# Shaping an antibody against a glutaredoxin

The target is a glutaredoxin from a Clostridiaceae bacterium. The site spans several helices and nearby loops, mixing hydrophobic patches with polar and charged side chains.

Target sequence: MSIFDQETKNQIVEIFKHMTDEVRVEAYDKNEETDMVTFLKEICSFSDKLNFVFYEPDSERARELEIERIPGINLTRADGQDLGVRFSGIPAGHEINSLIAGLLELGGSGSQLPEEIEERIANIEGPLDIKVFVTLQCPHCPGAVLKAHKLAMMNPNIKAEMVEAQTFPALSQEYNISAVPKTVFSNGTELLGDQPFERILEAAEGKTV

Starting antibody Fv: VH: EVQLVESGGGLVQPGGSLRLSCAASGFTFFNTPVSWVRQAPGKGLEWVSVIEFDEKTYYADSVKGRFTISRHNSKNTLYLQMNSLRAEDTAVYYCARVQIIGMVWGQGTTVTVSS VL: DIVMTQSPSFLSASVGDRVTITCRASQGISEFFLAWYQQKPGKAPKLLIYAGKYLLSGVPSRFSGSGSGTEFTLTISSLQPEDFATYYCQQKEVWLKITFGQGTKLEIK

The predicted pose of the binder on its target:
């Protein structure tokens, strides 16, 4: 049974025509008979560039990547090198945009940034952990998620995780999530709302006041 | 194939009311955002309103308080109730499905507000 | 609100010309949410380019999009008779206030 209506499937197929490079889609869950696995297998079925892989939470890969939350997703290029492009919870609702943007960024031509901006990202010393708390009903949350993921894709010291707040209520309470999107950086900075990329970059650099 | 067909346009006096309808086929309304966009004669496109997955509604400042977007899921129909109409509301009104990749548009229905 | 400003507002060109239309956003936006539409008189707008640079299937390869941040461009490499139309950019990153550029009318010289 598909969780997508036919027009949504048609859009995903259309977008995936622009995939030129293989992307590895890693699912982390208690077993292969879960909603997350069903969701990701369907997404991956729309392109031969998407390579689905399943891992149990106690797998060697999960320990290596320090996967803390299930259900979870990790996206990599074909070589499997960890970029820190993470989702915790099923990215449905508005968050389908975050998943699609991430897949298109890794497997398509990627988004274009000025050379100066790319150098600033590359110069961020880590480790830096970014959590973007979202809900599936939040229309502005995908903008925050895809920016954080872009930072992770461009700097190996950065890990960025979408966290679906209703799936992980204890974690959301720990971070005092009362509004979304909320972006929390391990350097102590927090941002509320979908901020322009320059603001996200400044926070990641630790320069935000 | 996604199809959106608007209806209910016409000539109306300032201060009057009109209800636009949009019949949709090729997708299910209840799991997608649907929007109204208008275009005044010789002018550009102006977003008017959207109804979201969770039935929350949002409006452009120019129409807030006067227009109400709604939908009837079993009829697969979107509505725009327009009250207190003004001359500047004269436009072609498009129904549009907001998608991952932009919007899919109907052919529009014309509203003329004139004495 | 994010204001999208197109330049030029009007452009006169000949078949075979290369044409560039610029769209400037009042604040930075992610190109993923940037689209270009073509509209001919009496017709609804048609999507040409989504996510800043990807052509919708069926759109001729003479169309291309580029840009990031606050500046985005639509280019037609060799203008054809059917390309005379009005072109709009659109952002939907600020979803609750989707905005369009004012349009660029492309006319025959």
């Amino acid at each position: 049974m598909s969780i997508f209506d036919q027009e949504t499937k048609n859009q995903i197929v259309e977008i995936f025509k622009h995939m030129t490079d293989e992307v590895r889609v890693e699912a982390y869950d208690k077993n292969e008979e879960t909603d997350m696995v069903t969701f990701l297998k369907e997404i991956c079925s729309f392109s031969d560039k998407l390579n689905f892989v399943f891992y149990e939470p106690d797998s060697e890969r999960a320990r290596e990547l320090e996967i803390e939350r299930i259900p979870g997703i990790n996206l990599t290029r074909a070589d499997g090198q960890d970029l820190g492009v993470r989702f915790s919870g099923i990215p449905a609702g508005h968050e389908i945009n975050s998943l699609i943007a991430g897949l298109l960024e890794l497997g398509g031509s990627g988004s274009q940034l000025p050379e100066e901006i790319e150098e600033r990202i590359a110069n961020i010393e880590g480790p830096l952990d970014i959590k973007v708390f979202v809900t599936l009903q939040c229309p502005h949350c995908p903008g925050a998620v895809l920016k954080a993921h872009k930072l992770a894709m461009m700097n190996p010291n950065i890990k960025a995780e979408m966290v679906e707040a209703q799936t992980f209520p204890a974690l959301s309470q720990e971070y005092n999530i009362s509004a979304v999107p909320k972006t929390v950086f391990s350097n102590g900075t927090e941002l509320l709302g979908d901020q322009p990329f320059e603001r996200i970059l400044e926070a990641a650099e630790g320069k935000t006041v | 194939e996604v199809q959106l067909v608007e209806s209910g346009g016409g000539l109306v006096q300032p201060g009057g009311s009109l209800r636009l309808s949009c019949a949709a086929s090729g997708f299910t309304f209840f799991n997608t955002p649907v929007s109204w966009v208008r275009q005044a004669p010789g002018k550009g496109l102006e977003w008017v309103s959207v109804i979201e997955f969770d039935e929350k509604t949002y409006y452009a400042d120019s129409v807030k308080g006067r227009f109400t977007i709604s939908r009837h899921n079993s009829k697969n129909t979107l509505y725009l109730q327009m009250n207190s109409l003004r001359a500047e509301d004269t436009a072609v009104y498009y129904c549009a499905r907001v998608q991952i990749i932009g919007m899919v548009w109907g052919q529009g229905t014309t509203v003329t507000v004139s004495s | 609100d994010i204001v999208m400003t197109q330049s030029p507002s009007f452009l006169s060109a000949s078949v075979g010309d290369r044409v560039t239309i610029t769209c400037r956003a009042s604040q930075g936006i992610s190109e993923f949410f940037l689209a270009w539409y073509q509209q001919k008189p009496g017709k609804a707008p048609k999507l040409l380019i989504y996510a800043g640079k990807y052509l919708l299937s069926g759109v001729p390869s003479r169309f291309s999009g580029s840009g990031s941040g606050t500046e985005f461009t639509l280019t037609i490499s060799s203008l054809q008779p059917e390309d005379f139309a009005t072109y709009y950019c659109q952002q939907k990153e600020v979803w609750l206030k989707i905005t369009f550029g004012q349009g660029t009318k492309l006319e025959i010289k």

Every structure and outcome here is computed rather than measured. Numbering runs sequentially along each chain, without an antibody scheme.

## 1. Light-chain 50, 56, 57 and 96

What happens on changing light-chain Tyr50 to Leu, Leu56 to Lys, Ser57 to Arg and Leu96 to Gly?

The mutant ranks far lower than the start. Light-chain Tyr50 hydrogen-bonds to target His18 and the Glu14 backbone, which leucine cannot do. Light-chain Ser57's bonds to target Glu14 and Lys17 also disappear, as does the packing of both original leucines, so no single loss can be blamed.

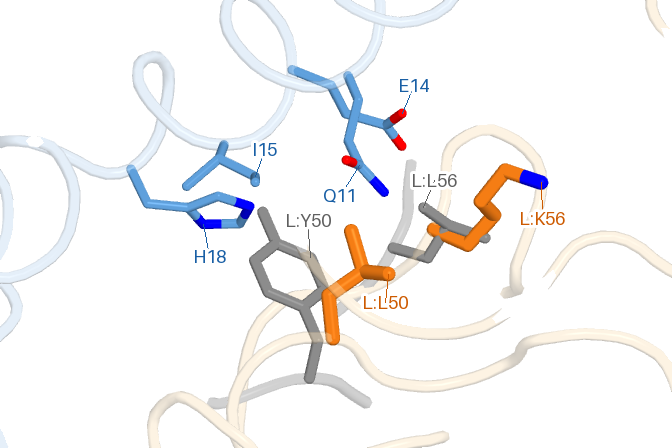
Light-chain Tyr50 to Leu and Leu56 to Lys, old side chains gray and new orange, with target Glu14, Ile15 and His18 in blue. In every panel, a dashed line is a polar contact in that particular model; only those that persist from model to model count as bonds in the text.

## 2. Light-chain 50 and 57

What about light-chain Tyr50 to Pro and Ser57 to Thr?

This pair is predicted to impair binding. Threonine keeps serine's hydrogen bonds to target Glu14, though not Lys17. Proline loses tyrosine's hold on target Glu14, Ile15 and His18, probably the greater cost.

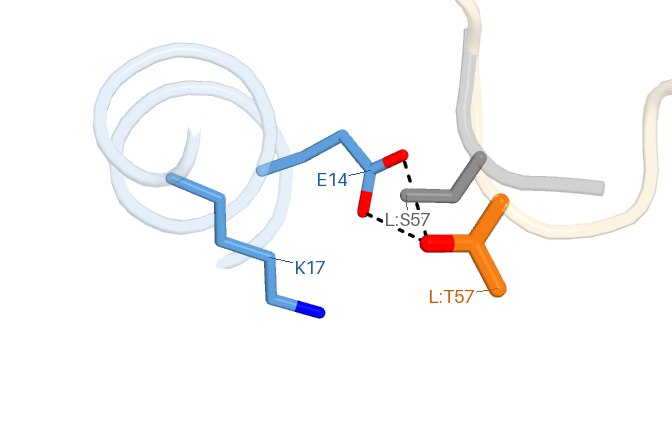
Light-chain Ser57 to Thr beside target Glu14 and Lys17.

## 3. Heavy-chain 52 and 97, light-chain 30 and 57

How do heavy-chain Glu52 to Thr and Arg97 to Tyr fare with light-chain Ser30 to Asp and Ser57 to Trp?

They underperform badly in silico, yielding no reliable bound structure. One plausible cause is removing heavy-chain Arg97, whose positive charge pairs with target Asp5.

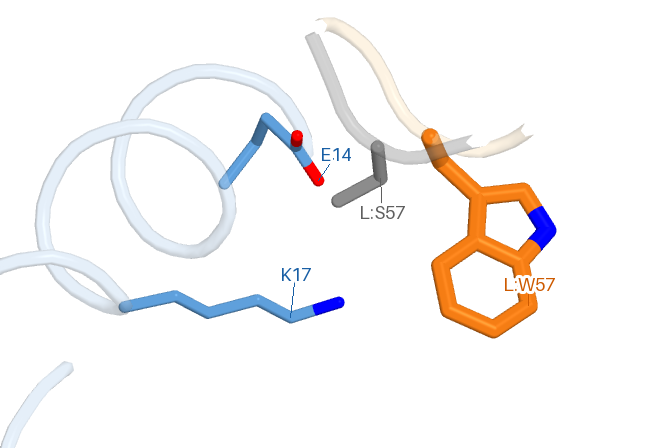
Light-chain Ser57 to Trp with target Glu14 and Lys17.

## 4. Heavy-chain 32 and 99

What follows from heavy-chain Thr32 to Ser and Gln99 to Leu?

The change is predicted to be neutral, so the start remains the best design so far. Position 32 makes no lasting contact either way. Leucine gives up a hydrogen bond to target Glu7 but still rests against Glu7 and Gln11, suggesting that bond is dispensable.

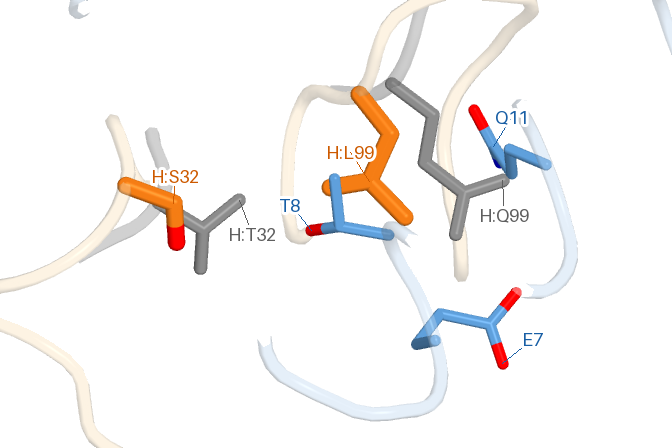
Heavy-chain Gln99 to Leu and Thr32 to Ser with target Glu7, Thr8 and Gln11.

## 5. Light-chain 50 and 55

How does the design respond to light-chain Tyr50 to Glu and Leu55 to Gly?

It is expected to be a much weaker binder. Glutamate retains only the contact with target Ile15 and may be repelled by neighbouring Glu14. Position 55 loses its backbone hydrogen bond to target His18, perhaps because glycine loosens the loop.

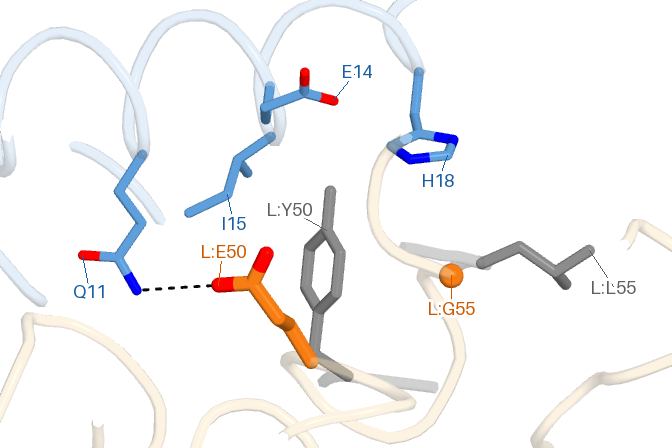
Light-chain Tyr50 to Glu and Leu55 to Gly near target Glu14, Ile15 and His18.

## 6. Heavy-chain 26, light-chain 33, 53 and 96

What if heavy-chain Gly26 to Lys joins light-chain Phe33 to Leu, Lys53 to His and Leu96 to Ser?

The set is predicted to be strongly deleterious. Light-chain Phe33 lies against target Pro142, Gly143 and Leu146, a surface the smaller leucine only grazes. Histidine loses a hydrogen bond to the target Gly110 backbone, and serine loses contact with target His140.

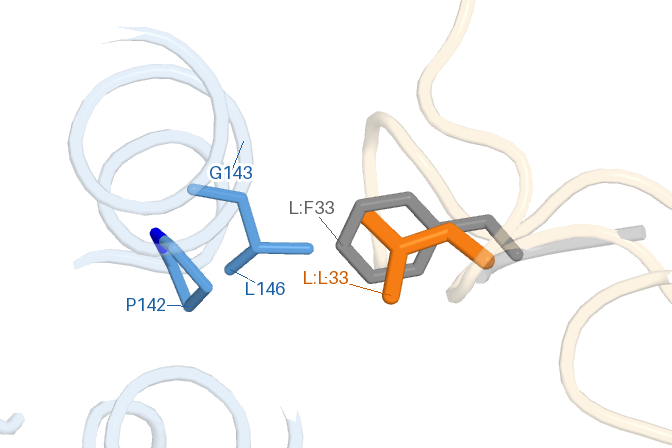
Light-chain Phe33 to Leu with target Pro142, Gly143 and Leu146.

## 7. Heavy-chain 27 and 99, light-chain 30 and 32

Where do heavy-chain Phe27 to Lys and Gln99 to Asn, plus light-chain Ser30 to Trp and Phe32 to Trp, leave the design?

It ranks about level. Light-chain Trp30 reaches a patch including target Leu113, Leu146 and Phe197, while Trp32 covers much the same surface as phenylalanine. Lost hydrogen bonds to target Glu7, Glu14 and Ser109 may offset the added packing.

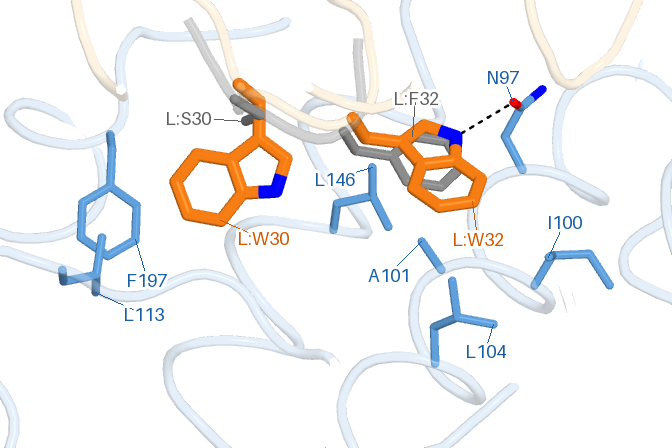
Light-chain Phe32 to Trp and Ser30 to Trp among target Asn97, Leu104, Leu113, Leu146 and Phe197.

## 8. Heavy-chain 56 and 99, light-chain 30 and 31

What comes of heavy-chain Lys56 to Asn and Gln99 to Leu with light-chain Ser30 to Asp and Glu31 to Asp?

The predicted effect is neutral, and the start is retained. Both aspartates form salt bridges with target Lys150. Such pairs may barely repay the cost of shedding water.

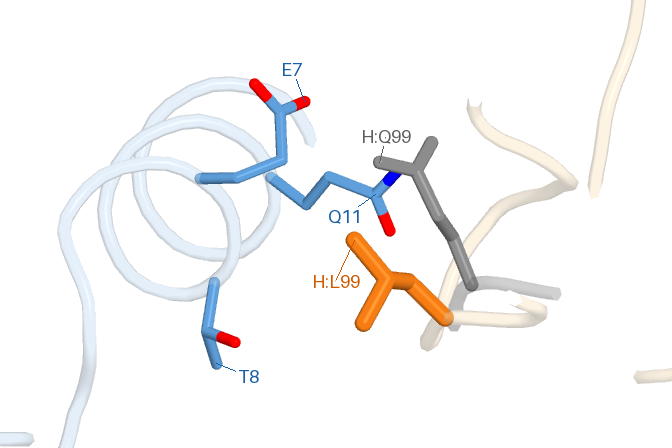
Heavy-chain Gln99 to Leu beside target Glu7, Thr8 and Gln11.

## 9. Heavy-chain 26, 31 and 54, light-chain 33

How about heavy-chain Gly26 to Asn, Asn31 to His and Asp54 to Asn, with light-chain Phe33 to Trp?

This mutant ranks far lower. Tryptophan trades target Gly143 for Asn97, while light-chain Phe32 loses target Asn97 and Ile100, suggesting that the larger ring crowds its neighbour. Heavy-chain Ile100 also loses its backbone hydrogen bond to target Gln11. The mutated heavy-chain positions change their own contacts little.

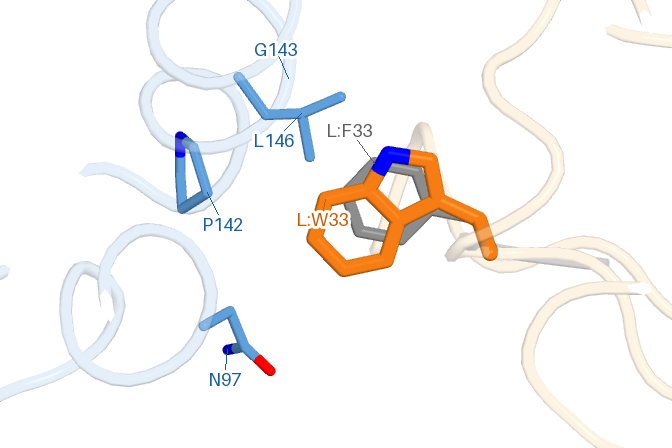
Light-chain Phe33 to Trp with target Asn97, Pro142, Gly143 and Leu146.

## 10. Heavy-chain 99, light-chain 94

What do heavy-chain Gln99 to Ile and light-chain Val94 to Ser do?

They are predicted to improve binding, and both carry forward in the best design so far. Isoleucine lies against target Thr8 as well as Glu7 and Gln11. Its branching near the backbone may fit this helix better than leucine's shape does. Light-chain position 94 only skims target His140 before and after, but a contribution cannot be excluded.

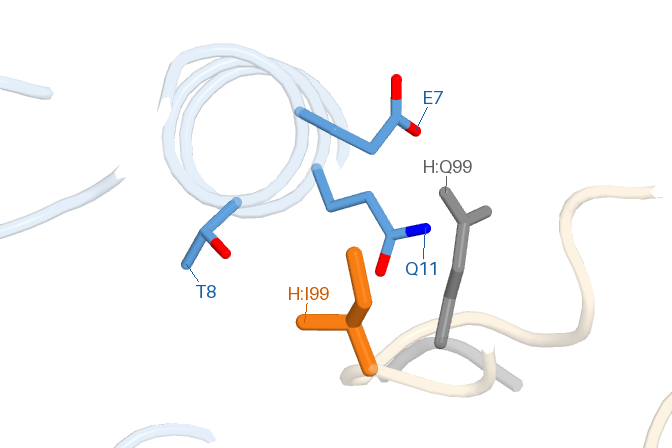
Heavy-chain Gln99 to Ile beside target Glu7, Thr8 and Gln11.

## 11. Heavy-chain 53, light-chain 33, 56 and 96

What results from adding heavy-chain Phe53 to Val and light-chain Phe33 to Leu, Leu56 to Gly and Leu96 to Ile?

The mutant greatly underperforms the best design so far in silico, and its placement is too uncertain to read contacts. All the replaced residues provide packing, heavy-chain Phe53 against target Gly93 and His94, so lost surface fit is a reasonable guess.

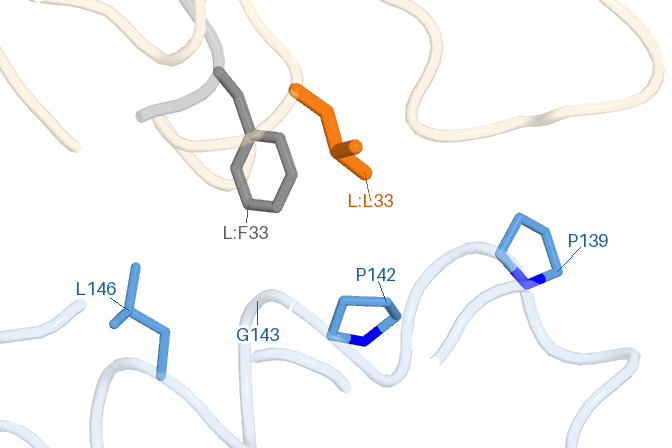
Light-chain Phe33 to Leu with target Pro139, Pro142, Gly143 and Leu146.

## 12. Light-chain 33 and 53

How do light-chain Phe33 to Val and Lys53 to Arg compare?

A much weaker binder is expected, again without a dependable model of the complex. Arginine preserves the charge, whereas valine removes the ring covering target Gly143, making it the likelier, though unproven, cause.

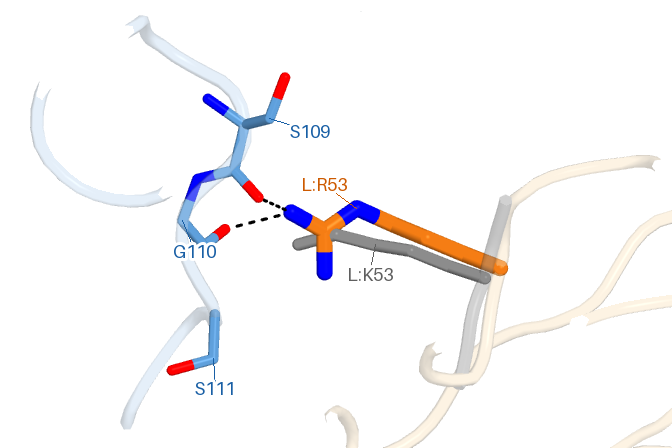
Light-chain Lys53 to Arg with target Ser109, Gly110 and Ser111.

## 13. Heavy-chain 52 and 56, light-chain 54 and 95

What happens with heavy-chain Glu52 to Asp and Lys56 to Asn, plus light-chain Tyr54 to Leu and Trp95 to Gly?

The combination ranks higher and becomes the best design so far. Aspartate keeps the hydrogen bond to target His94, and asparagine stays off the interface. Leucine preserves packing against target His18 and Leu104 but drops the bonds to Ser109, while glycine gives up contact with target His94.

Elsewhere, heavy-chain Thr28 gains hydrogen bonds to target Asp5, and heavy-chain Ile99 leaves target Glu7 and Thr8. The antibody may settle differently, but the contacts do not clearly explain the gain.

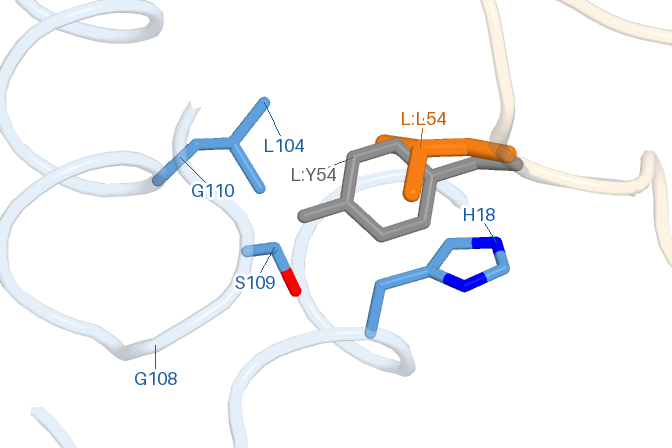
Light-chain Tyr54 to Leu near target His18, Leu104 and Ser109.

## 14. Heavy-chain 28, light-chain 50, 55 and 57

What about heavy-chain Thr28 to Phe with light-chain Tyr50 to Asp, Leu55 to Ile and Ser57 to Asn?

These mutations are predicted to impair binding severely. Phenylalanine exchanges hydrogen bonds to target Asp5 for packing against Ile3 and Phe4. Aspartate loses tyrosine's contacts, and asparagine fails to hydrogen-bond to target Glu14. Isoleucine preserves the backbone bond to target His18.

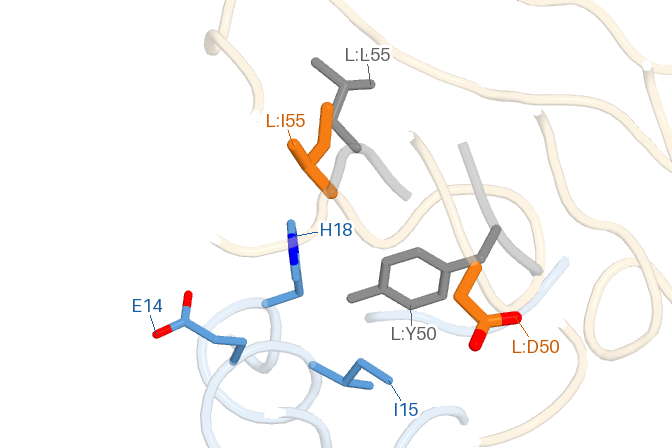
Light-chain Tyr50 to Asp and Leu55 to Ile near target Glu14, Ile15 and His18.

## What the predictions favor

Mutant 13 is the overall best, ranking far above the start with a confidently predicted interface. It carries heavy-chain Glu52 to Asp, Lys56 to Asn and Gln99 to Ile, and light-chain Tyr54 to Leu, Val94 to Ser and Trp95 to Gly.

Final sequence: VH: EVQLVESGGGLVQPGGSLRLSCAASGFTFFNTPVSWVRQAPGKGLEWVSVIDFDENTYYADSVKGRFTISRHNSKNTLYLQMNSLRAEDTAVYYCARVIIIGMVWGQGTTVTVSS VL: DIVMTQSPSFLSASVGDRVTITCRASQGISEFFLAWYQQKPGKAPKLLIYAGKLLLSGVPSRFSGSGSGTEFTLTISSLQPEDFATYYCQQKESGLKITFGQGTKLEIK

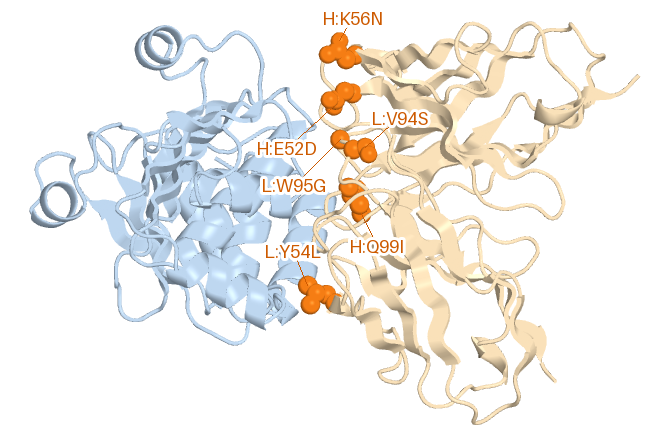
The final complex, target pale blue and binder pale orange, with side chains that differ from the start as orange spheres.

On the light chain, the predictions favor Tyr50 for combined packing and hydrogen bonding around target Glu14, Ile15 and His18, supported by the small hydroxyl side chain of light-chain Ser57. They also favor an aromatic residue at light-chain 32, phenylalanine at 33 and hydrophobic packing at 54.

On the heavy chain, they favor Thr28 and Arg97 as polar partners for target Asp5, isoleucines at 99 to 101 around target Gln11, and an acid at 52 with a ring at 53 beside target His94.

The clearest changes to avoid are replacements of light-chain Tyr50 or Phe33: every mutant altering either ranks lower, although each also carries other mutations.